# Substitutions in a minibinder against an immunoglobulin I-set protein

Our target was an immunoglobulin I-set domain-containing protein from Onchocercidae.

Target sequence: MVYDDLAGIEPKFLQNLKYDEIYDCLQLACHVSGYPIPYVTFHFRNRRITSNQRINIDRKNDWWILRINNCTVDDEGKYIAVARNRIGRVISSCSVILSNKDPTTYIADV

Starting binder: GLRVLDAFINEEPGQPDILAVEIEDDDGEEYFFQAIVKDGKIISIIDSEYVNEDVVKTLHESLKRLALQ

Predicted structure:
């Protein structure tokens, strides 16, 4: 008989949370190991991020991907990923700065 | 009232210890708070937009409970 608690491995970020900006889409990704397979949640401005029309959260193998479409300056800031299993918890974060600024602000300087 | 969904201390070498607490309010809204911890005490709360008296109390109670484990 295998003791699952004794066989478990705490979560670890094989790749810490990082972002990429593709057009007006903000994509954050992290790579997580652990046993049992960890569950990852994403957080922004003290709130858990959940999927909706603009926001998609996917898991493929051990990669967790947060995709935010039509991102704006309001999406800039610190994002937090928490990986959890029954053995432990680990956090990774990154700060998003978008390069695609509102062109109206640029024109207003004229 | 606030219900604690998860609470833990994140410890990384060369970084401050971070208390992380996930909370649900009566409307089912989920919040995530972090606090810097030193010598068993909360010394600051990170990203404090939704912090109120009940959140502060919950953070202190969570830290105390974790220290007893």
């Amino acid at each position: 008989m295998v003791y699952d608690d004794l066989a478990g491995i705490e979560p670890k970020f094989l790749q810490n949370l990082k972002y990429d900006e593709i057009y007006d889409c903000l994509q954050l990704a992290c790579h997580v190991s652990g046993y049992p397979i960890p569950y990852v949640t994403f957080h922004f401005r003290n709130r858990r991020i959940t999927s909706n029309q603009r926001i998609n959260i996917d898991r493929k193998n051990d990669w967790w991907i947060l995709r935010i479409n039509n991102c704006t300056v309001d999406d800039e800031g610190k994002y937090i990923a928490v990986a959890r299993n029954r053995i432990g918890r680990v956090i990774s974060s990154c700060s998003v700065i978008l390069s695609n600024k509102d062109p109206t602000t640029y024109i207003a300087d004229v | 009232g606030l219900r604690v969904l998860d609470a833990f201390i994140n410890e990384e070498p060369g970084q401050p210890d971070i208390l992380a607490v996930e909370i649900e309010d009566d409307d089912g809204e989920e919040y995530f708070f972090q606090a810097i911890v030193k010598d068993g005490k909360i010394i600051s709360i990170i990203d404090s937009e939704y912090v109120n008296e009940d959140v502060v109390k919950t953070l202190h109670e969570s830290l105390k409970r974790l220290a007893l484990q």

Every structure and binding outcome here was predicted by computation, and none was measured.

## F32->L

Should F32->L be adopted, the prediction went, the target would be held more tightly. On the binder's third strand, F32 had rested against target H43, I80 and V82. Leucine gave up V82 but kept the others, along with the backbone hydrogen bonds to target N46, while binder E30 gained a backbone pairing with target R48. Perhaps the smaller side chain let the strand settle closer. This mutant became the incumbent, our best design so far.

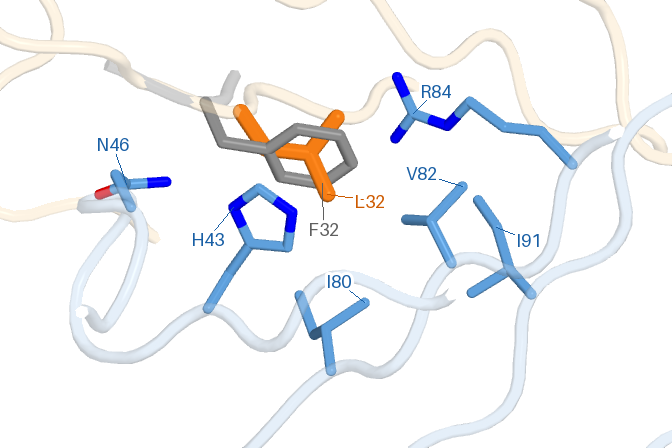
F32->L near target H43, N46, I80 and V82, with the old side chain gray, the new one orange and target residues blue. Here and below, any dashes link polar atoms that lie close in one sampled model; only those that persist from model to model count as bonds in the text.

## E12->D

The interaction made by the E12->D mutant kept about the incumbent's predicted strength. Neither acid made lasting contact with the target from this binder loop, so shortening the side chain presumably mattered little. The incumbent stayed.

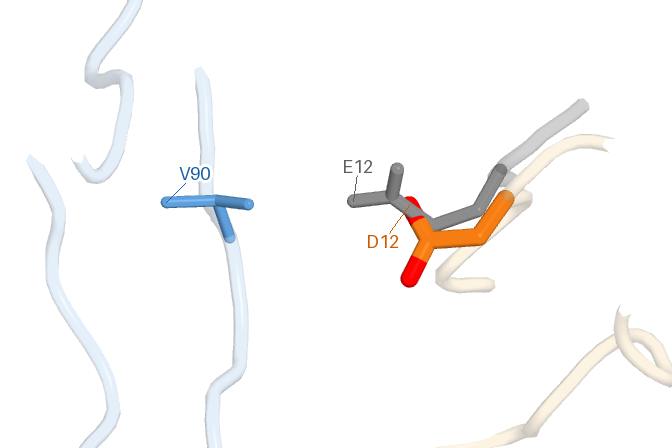
E12->D, shown with target V90.

## E30->R and E49->Q

What E30->R and E49->Q produced was weaker predicted binding. On the third strand, binder E30 had formed a salt bridge with target R48, and arginine put a like charge there instead. In the loop, binder E49 had leaned on target R45, which glutamine only grazed, and binder Y50 lost touch with target N46. Repulsion was a plausible culprit, though the substitutions were not separated. Both were dropped.

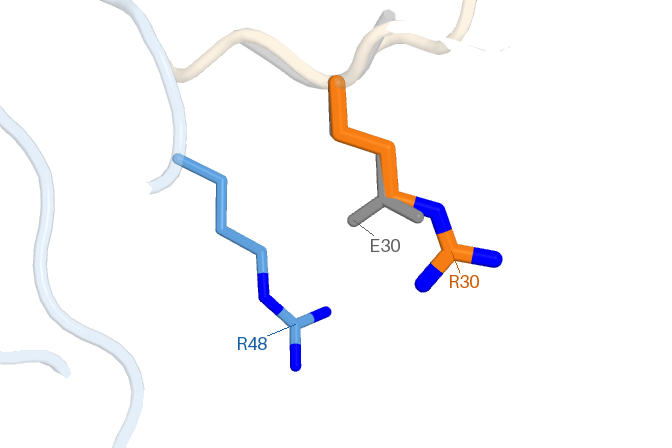
E30->R beside target R48.

## N10->Q and Q34->M

Were the binder to take on N10->Q and Q34->M, the expected result would be improved binding. On the first strand, N10 had simply rested against target I91, while the longer glutamine also hydrogen-bonded to its backbone. On the third strand, Q34 had skimmed target I80 and I91, and nonpolar methionine settled onto I80. Either could have helped, and the pair entered the incumbent together.

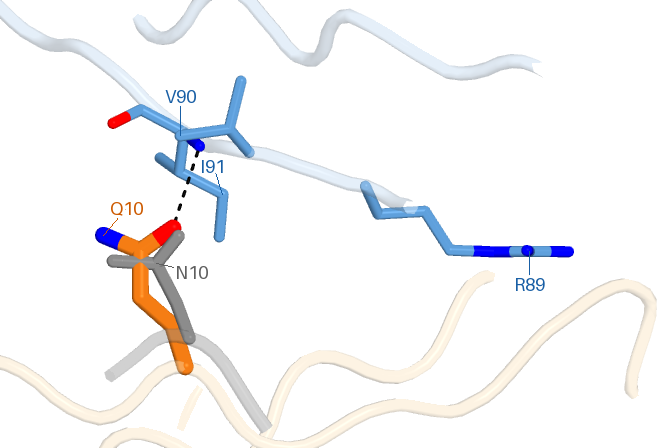
N10->Q near target R89, V90 and I91.

## L32->D

By the prediction, L32->D left the binder holding the target far less tightly. Leucine had covered target H43 and I80, whereas aspartate yielded no reliable pose. Burying a charge against that largely nonpolar patch would probably be costly. Leucine stayed.

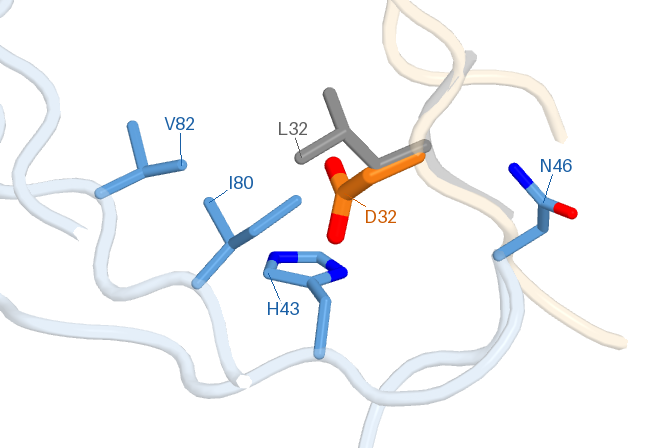
L32->D laid onto the earlier design's pose, with target H43, N46, I80 and V82.

## L32->F

So here was the deal with L32->F: it was predicted to bind about the same. The ring reached target V82 again, but binder E30 lost its contacts with target R48, perhaps an even trade. Leucine's earlier advantage thus did not reappear in this background, although we kept it.

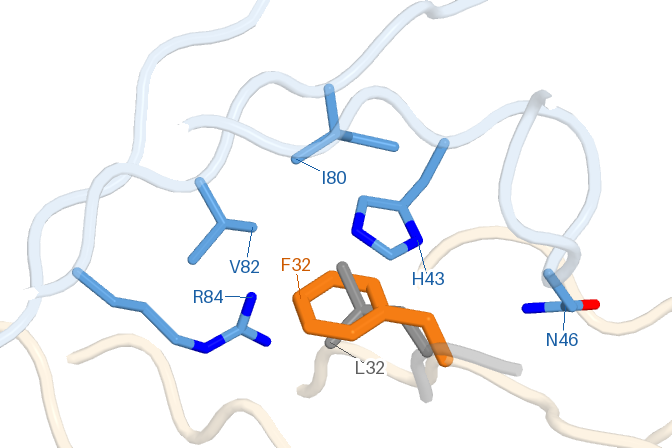
L32->F among target H43, N46, I80, V82 and R84.

## E29->I and L32->V

Should E29->I and L32->V be adopted, the modelled hold on the target would be about equally tight. Binder position 29, on the third strand, exchanged its salt bridge with target R47 for packing against that residue. Valine at 32 kept target H43 but lost I80, while binder M34 picked up target I91. The salt bridge looked dispensable in this combination, and the incumbent stood.

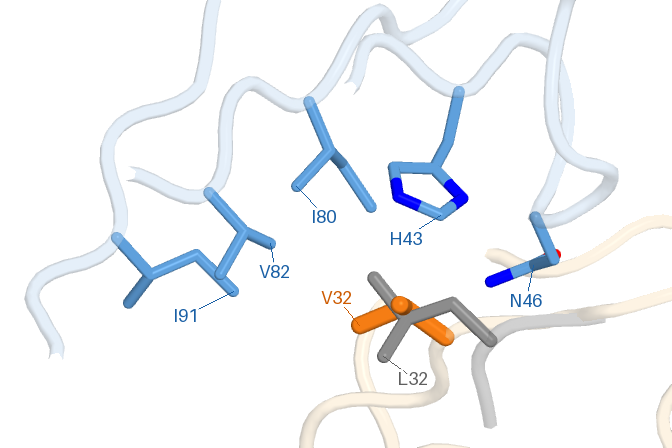
L32->V with target H43, N46, I80, V82 and I91.

## A20->N and E29->G

The interaction made by the A20->N and E29->G mutant lost a great deal of predicted strength, and no pose could be trusted. Binder A20, on the second strand, had brushed target I91, and E29 had paired with target R47. Since the previous mutant managed without that salt bridge, likelier explanations were glycine loosening the strand or asparagine fitting poorly beside I91. Neither substitution was kept.

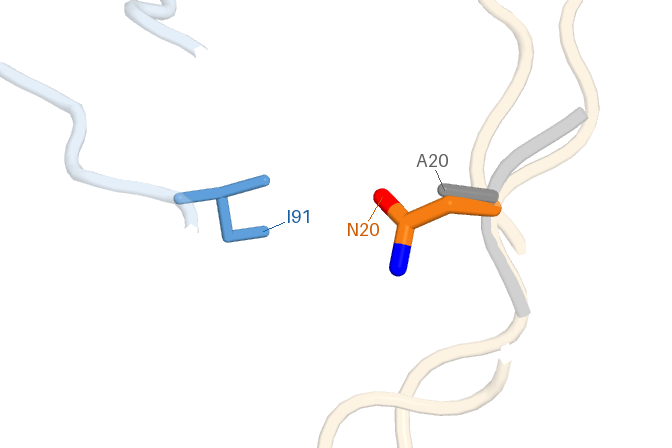
A20->N beside target I91.

## L32->V

What L32->V alone produced was essentially unaltered predicted binding. Valine touched target H43 and V82, where leucine had touched H43 and I80, and the backbone bonds to target N46 survived. Position 32 seemed to accept nonpolar side chains of several sizes. The incumbent retained leucine.

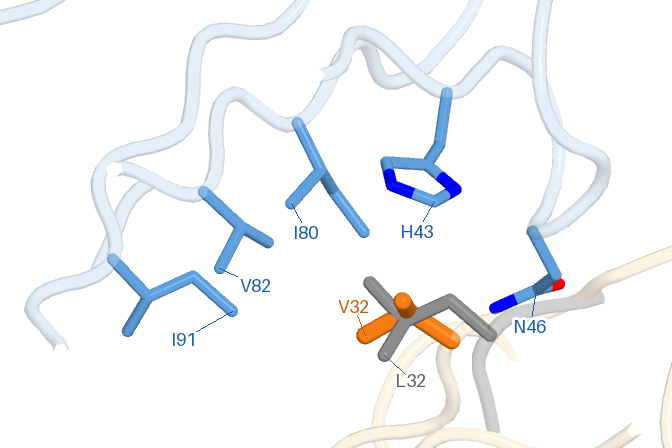
L32->V near target H43, N46, I80, V82 and I91.

## E22->Q and I46->V

Were the binder to take on E22->Q and I46->V, the computed result would be weaker binding. On the second strand, E22's salt bridge to target R84 became a neutral hydrogen bond. On the fourth, binder residue 46 only grazed target N46 and K78, before and after. That pointed toward the missing charge, without isolating it. Both substitutions were discarded.

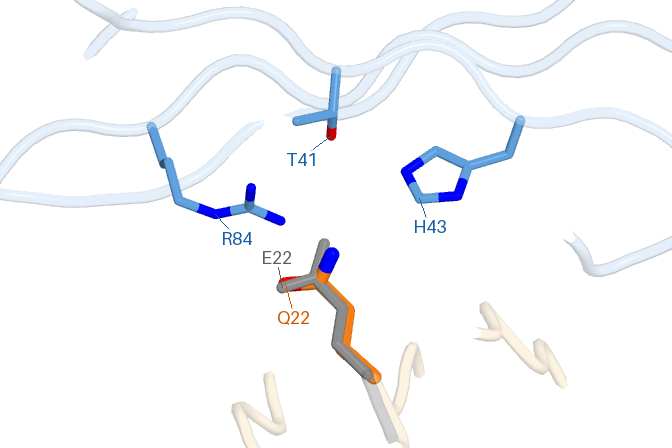
E22->Q with target T41, H43 and R84.

## I43->A and E49->Y

Probably, going by the model, I43->A and E49->Y left the binder gripping the target more tightly. Binder position 43, on the fourth strand, made no steady target contact either way. Nor had E49 in the incumbent, but tyrosine lay against target R45 and made a backbone hydrogen bond to target N46, as neighbouring binder Y50 now did too. Aromatic rings stack well on arginine, making tyrosine the likelier contributor. Both substitutions were carried forward.

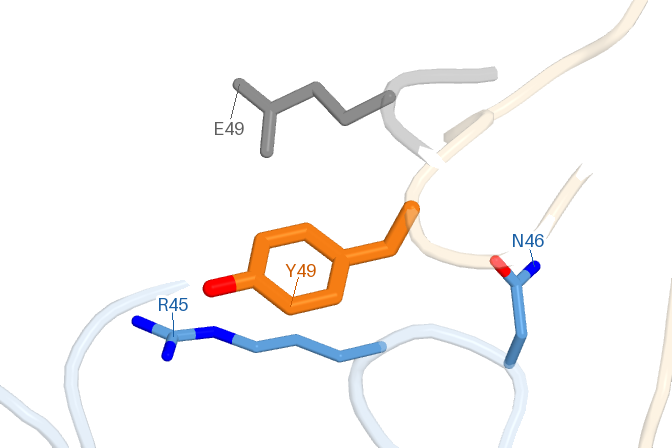
E49->Y beside target R45 and N46.

## Y50->G

Here was the deal with Y50->G: predicted binding was about the same. This loop tyrosine had touched target R45, N46 and R47, and glycine kept none of that. Binder L32 also lost a hydrogen bond to target N46. The contacts did not explain why so little changed, and Y50 remained.

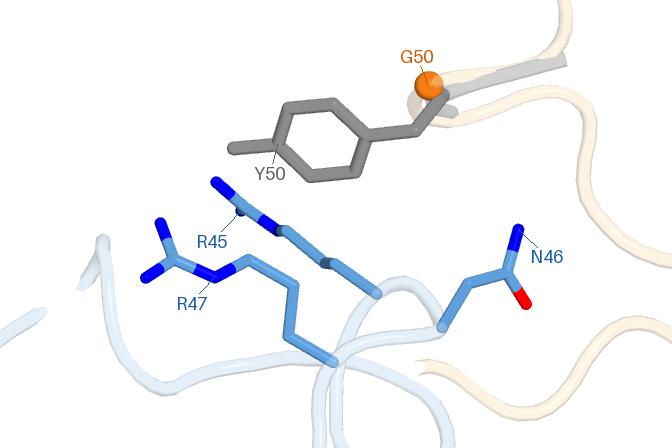
Y50->G with target R45, N46 and R47.

## E22->W and D47->W

Should E22->W and D47->W be adopted, the predicted hold would be far weaker. Binder position 22 traded its salt bridge with target R84 for packing on T41 and H43. Binder loop position 47 traded its backbone hydrogen bond with target N46 for packing on K78 and I80. The bulky rings apparently could not repay the lost polar contacts, and the incumbent stayed.

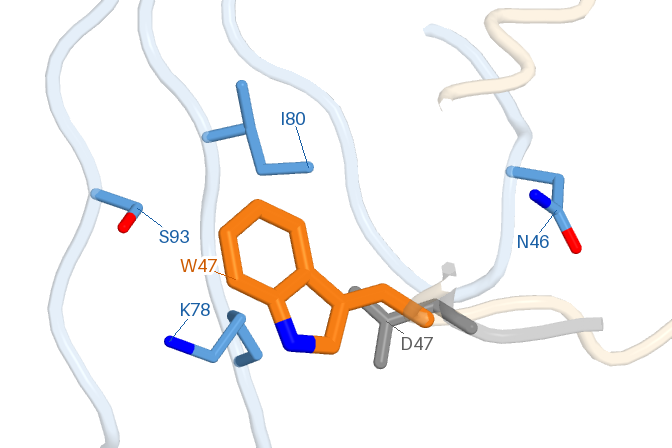
D47->W near target N46, K78, I80 and S93.

## F8->H and I46->V

The interaction made by the F8->H and I46->V mutant lost much of the incumbent's predicted strength. On the first strand, F8 had nestled among target V82, R89 and I91, and the smaller, more polar histidine let go of V82. Binder V46 now rested on target K78. Poorer nonpolar cover at position 8 was a reasonable suspect, but I46->V had been in another weakened mutant and could not be cleared. Neither was retained.

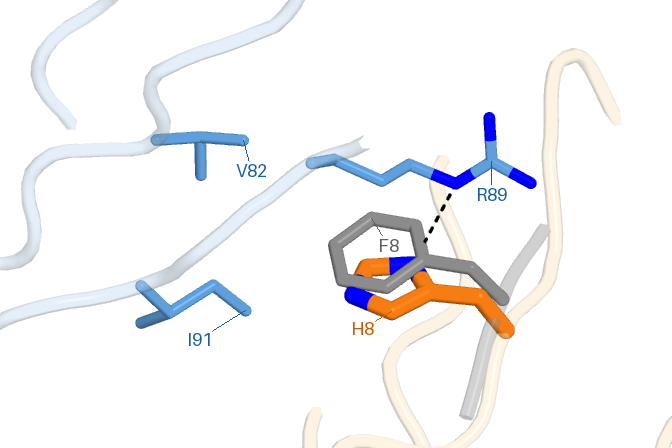
F8->H against target V82, R89 and I91.

## S48->K

What S48->K produced was tighter predicted binding. Serine and lysine alike only skimmed target N46 from this binder loop, and binder D6 stopped packing against target R89, so the contacts offered no explanation. Lysine joined the incumbent.

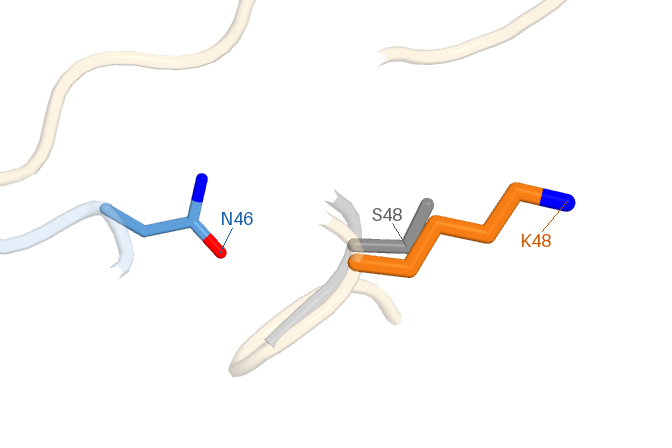
S48->K beside target N46.

## F8->D

Were the binder to take on F8->D, the expected result would be a large loss of binding. Aspartate formed a salt bridge with target R89, as did binder E22, but the ring's packing on target V82, R89 and I91 vanished. This time the substitution stood alone, suggesting that charge pairing could not replace nonpolar cover here. F8 stayed.

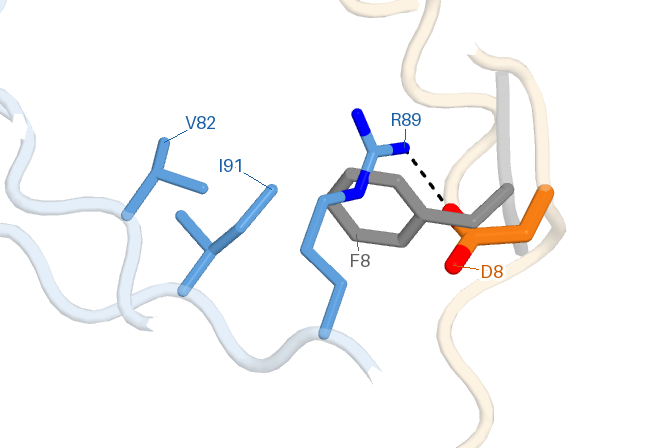
F8->D with target V82, R89 and I91.

## Y49->E and Y50->G

In the model, Y49->E and Y50->G left the binder holding the target less tightly. Glutamate kept position 49's contacts with target R45 and N46, while glycine again shed those of Y50. Because Y50->G alone had been tolerated earlier, the ring at 49 may have mattered, or the loop may have needed at least one tyrosine. The incumbent kept both.

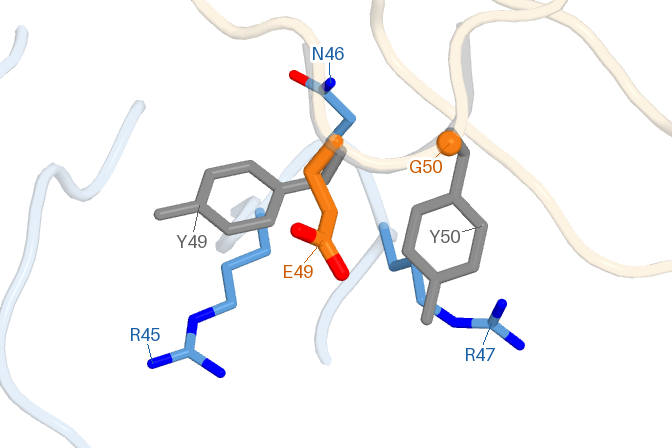
Y49->E and Y50->G with target R45, N46 and R47.

## D47->T

And the deal with D47->T: it was predicted to bind worse. Threonine preserved this loop position's backbone hydrogen bond to target N46 and added another through its side chain. However, binder L32 and Y50 lost backbone hydrogen bonds to that same residue, so a local gain seemed to disturb the wider network. Aspartate stayed.

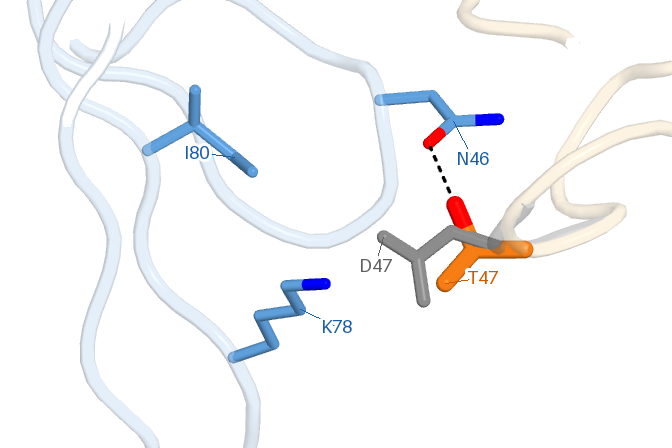
D47->T near target N46, K78 and I80.

## What this target wants

The best design carried N10->Q, F32->L, Q34->M, I43->A, S48->K and E49->Y. It was predicted to bind far better than the start, with a confidently modelled interface.

Final binder: GLRVLDAFIQEEPGQPDILAVEIEDDDGEEYLFMAIVKDGKIASIIDKYYVNEDVVKTLHESLKRLALQ

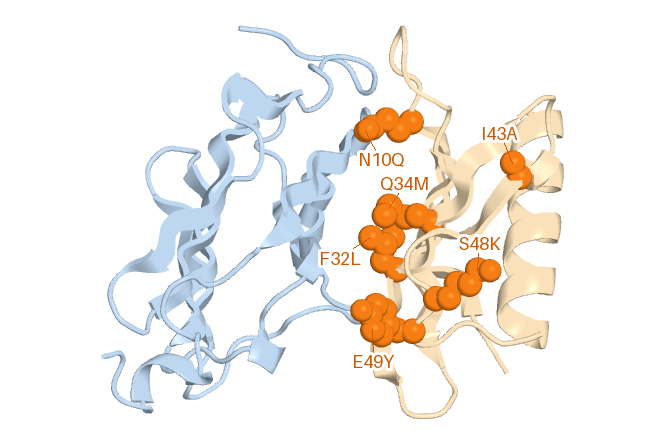
The whole final complex, with the target pale blue, the binder pale orange and side chains that differ from the start as orange spheres.

The predictions favored nonpolar cover for the target's strands: phenylalanine at binder position 8 over target V82, R89 and I91, and leucine, valine or phenylalanine at 32 beside target H43. Binder Q10 and M34, favored as a pair, extended that cover across target I80 and I91.

Around this patch, they favored keeping acids at binder 22 and 30, facing target R84 and R48, though the evidence came from paired substitutions. Binder D6 also paired with target arginines but was never varied, and E29's charge appeared optional.

Along the target's R45 to R48 loop, they favored backbone pairing from binder 30 and 32, aspartate at 47 and probably tyrosine at 49, with the hydrogen bonds around target N46 intact. Lysine at binder 48 was preferred for reasons unknown.

The predictions argued against aspartate at binder 8 or 32, threonine at 47 and removing both loop tyrosines. Less certainly, they argued against histidine at 8, arginine at 30, tryptophans at 22 and 47, and asparagine at 20 together with glycine at 29.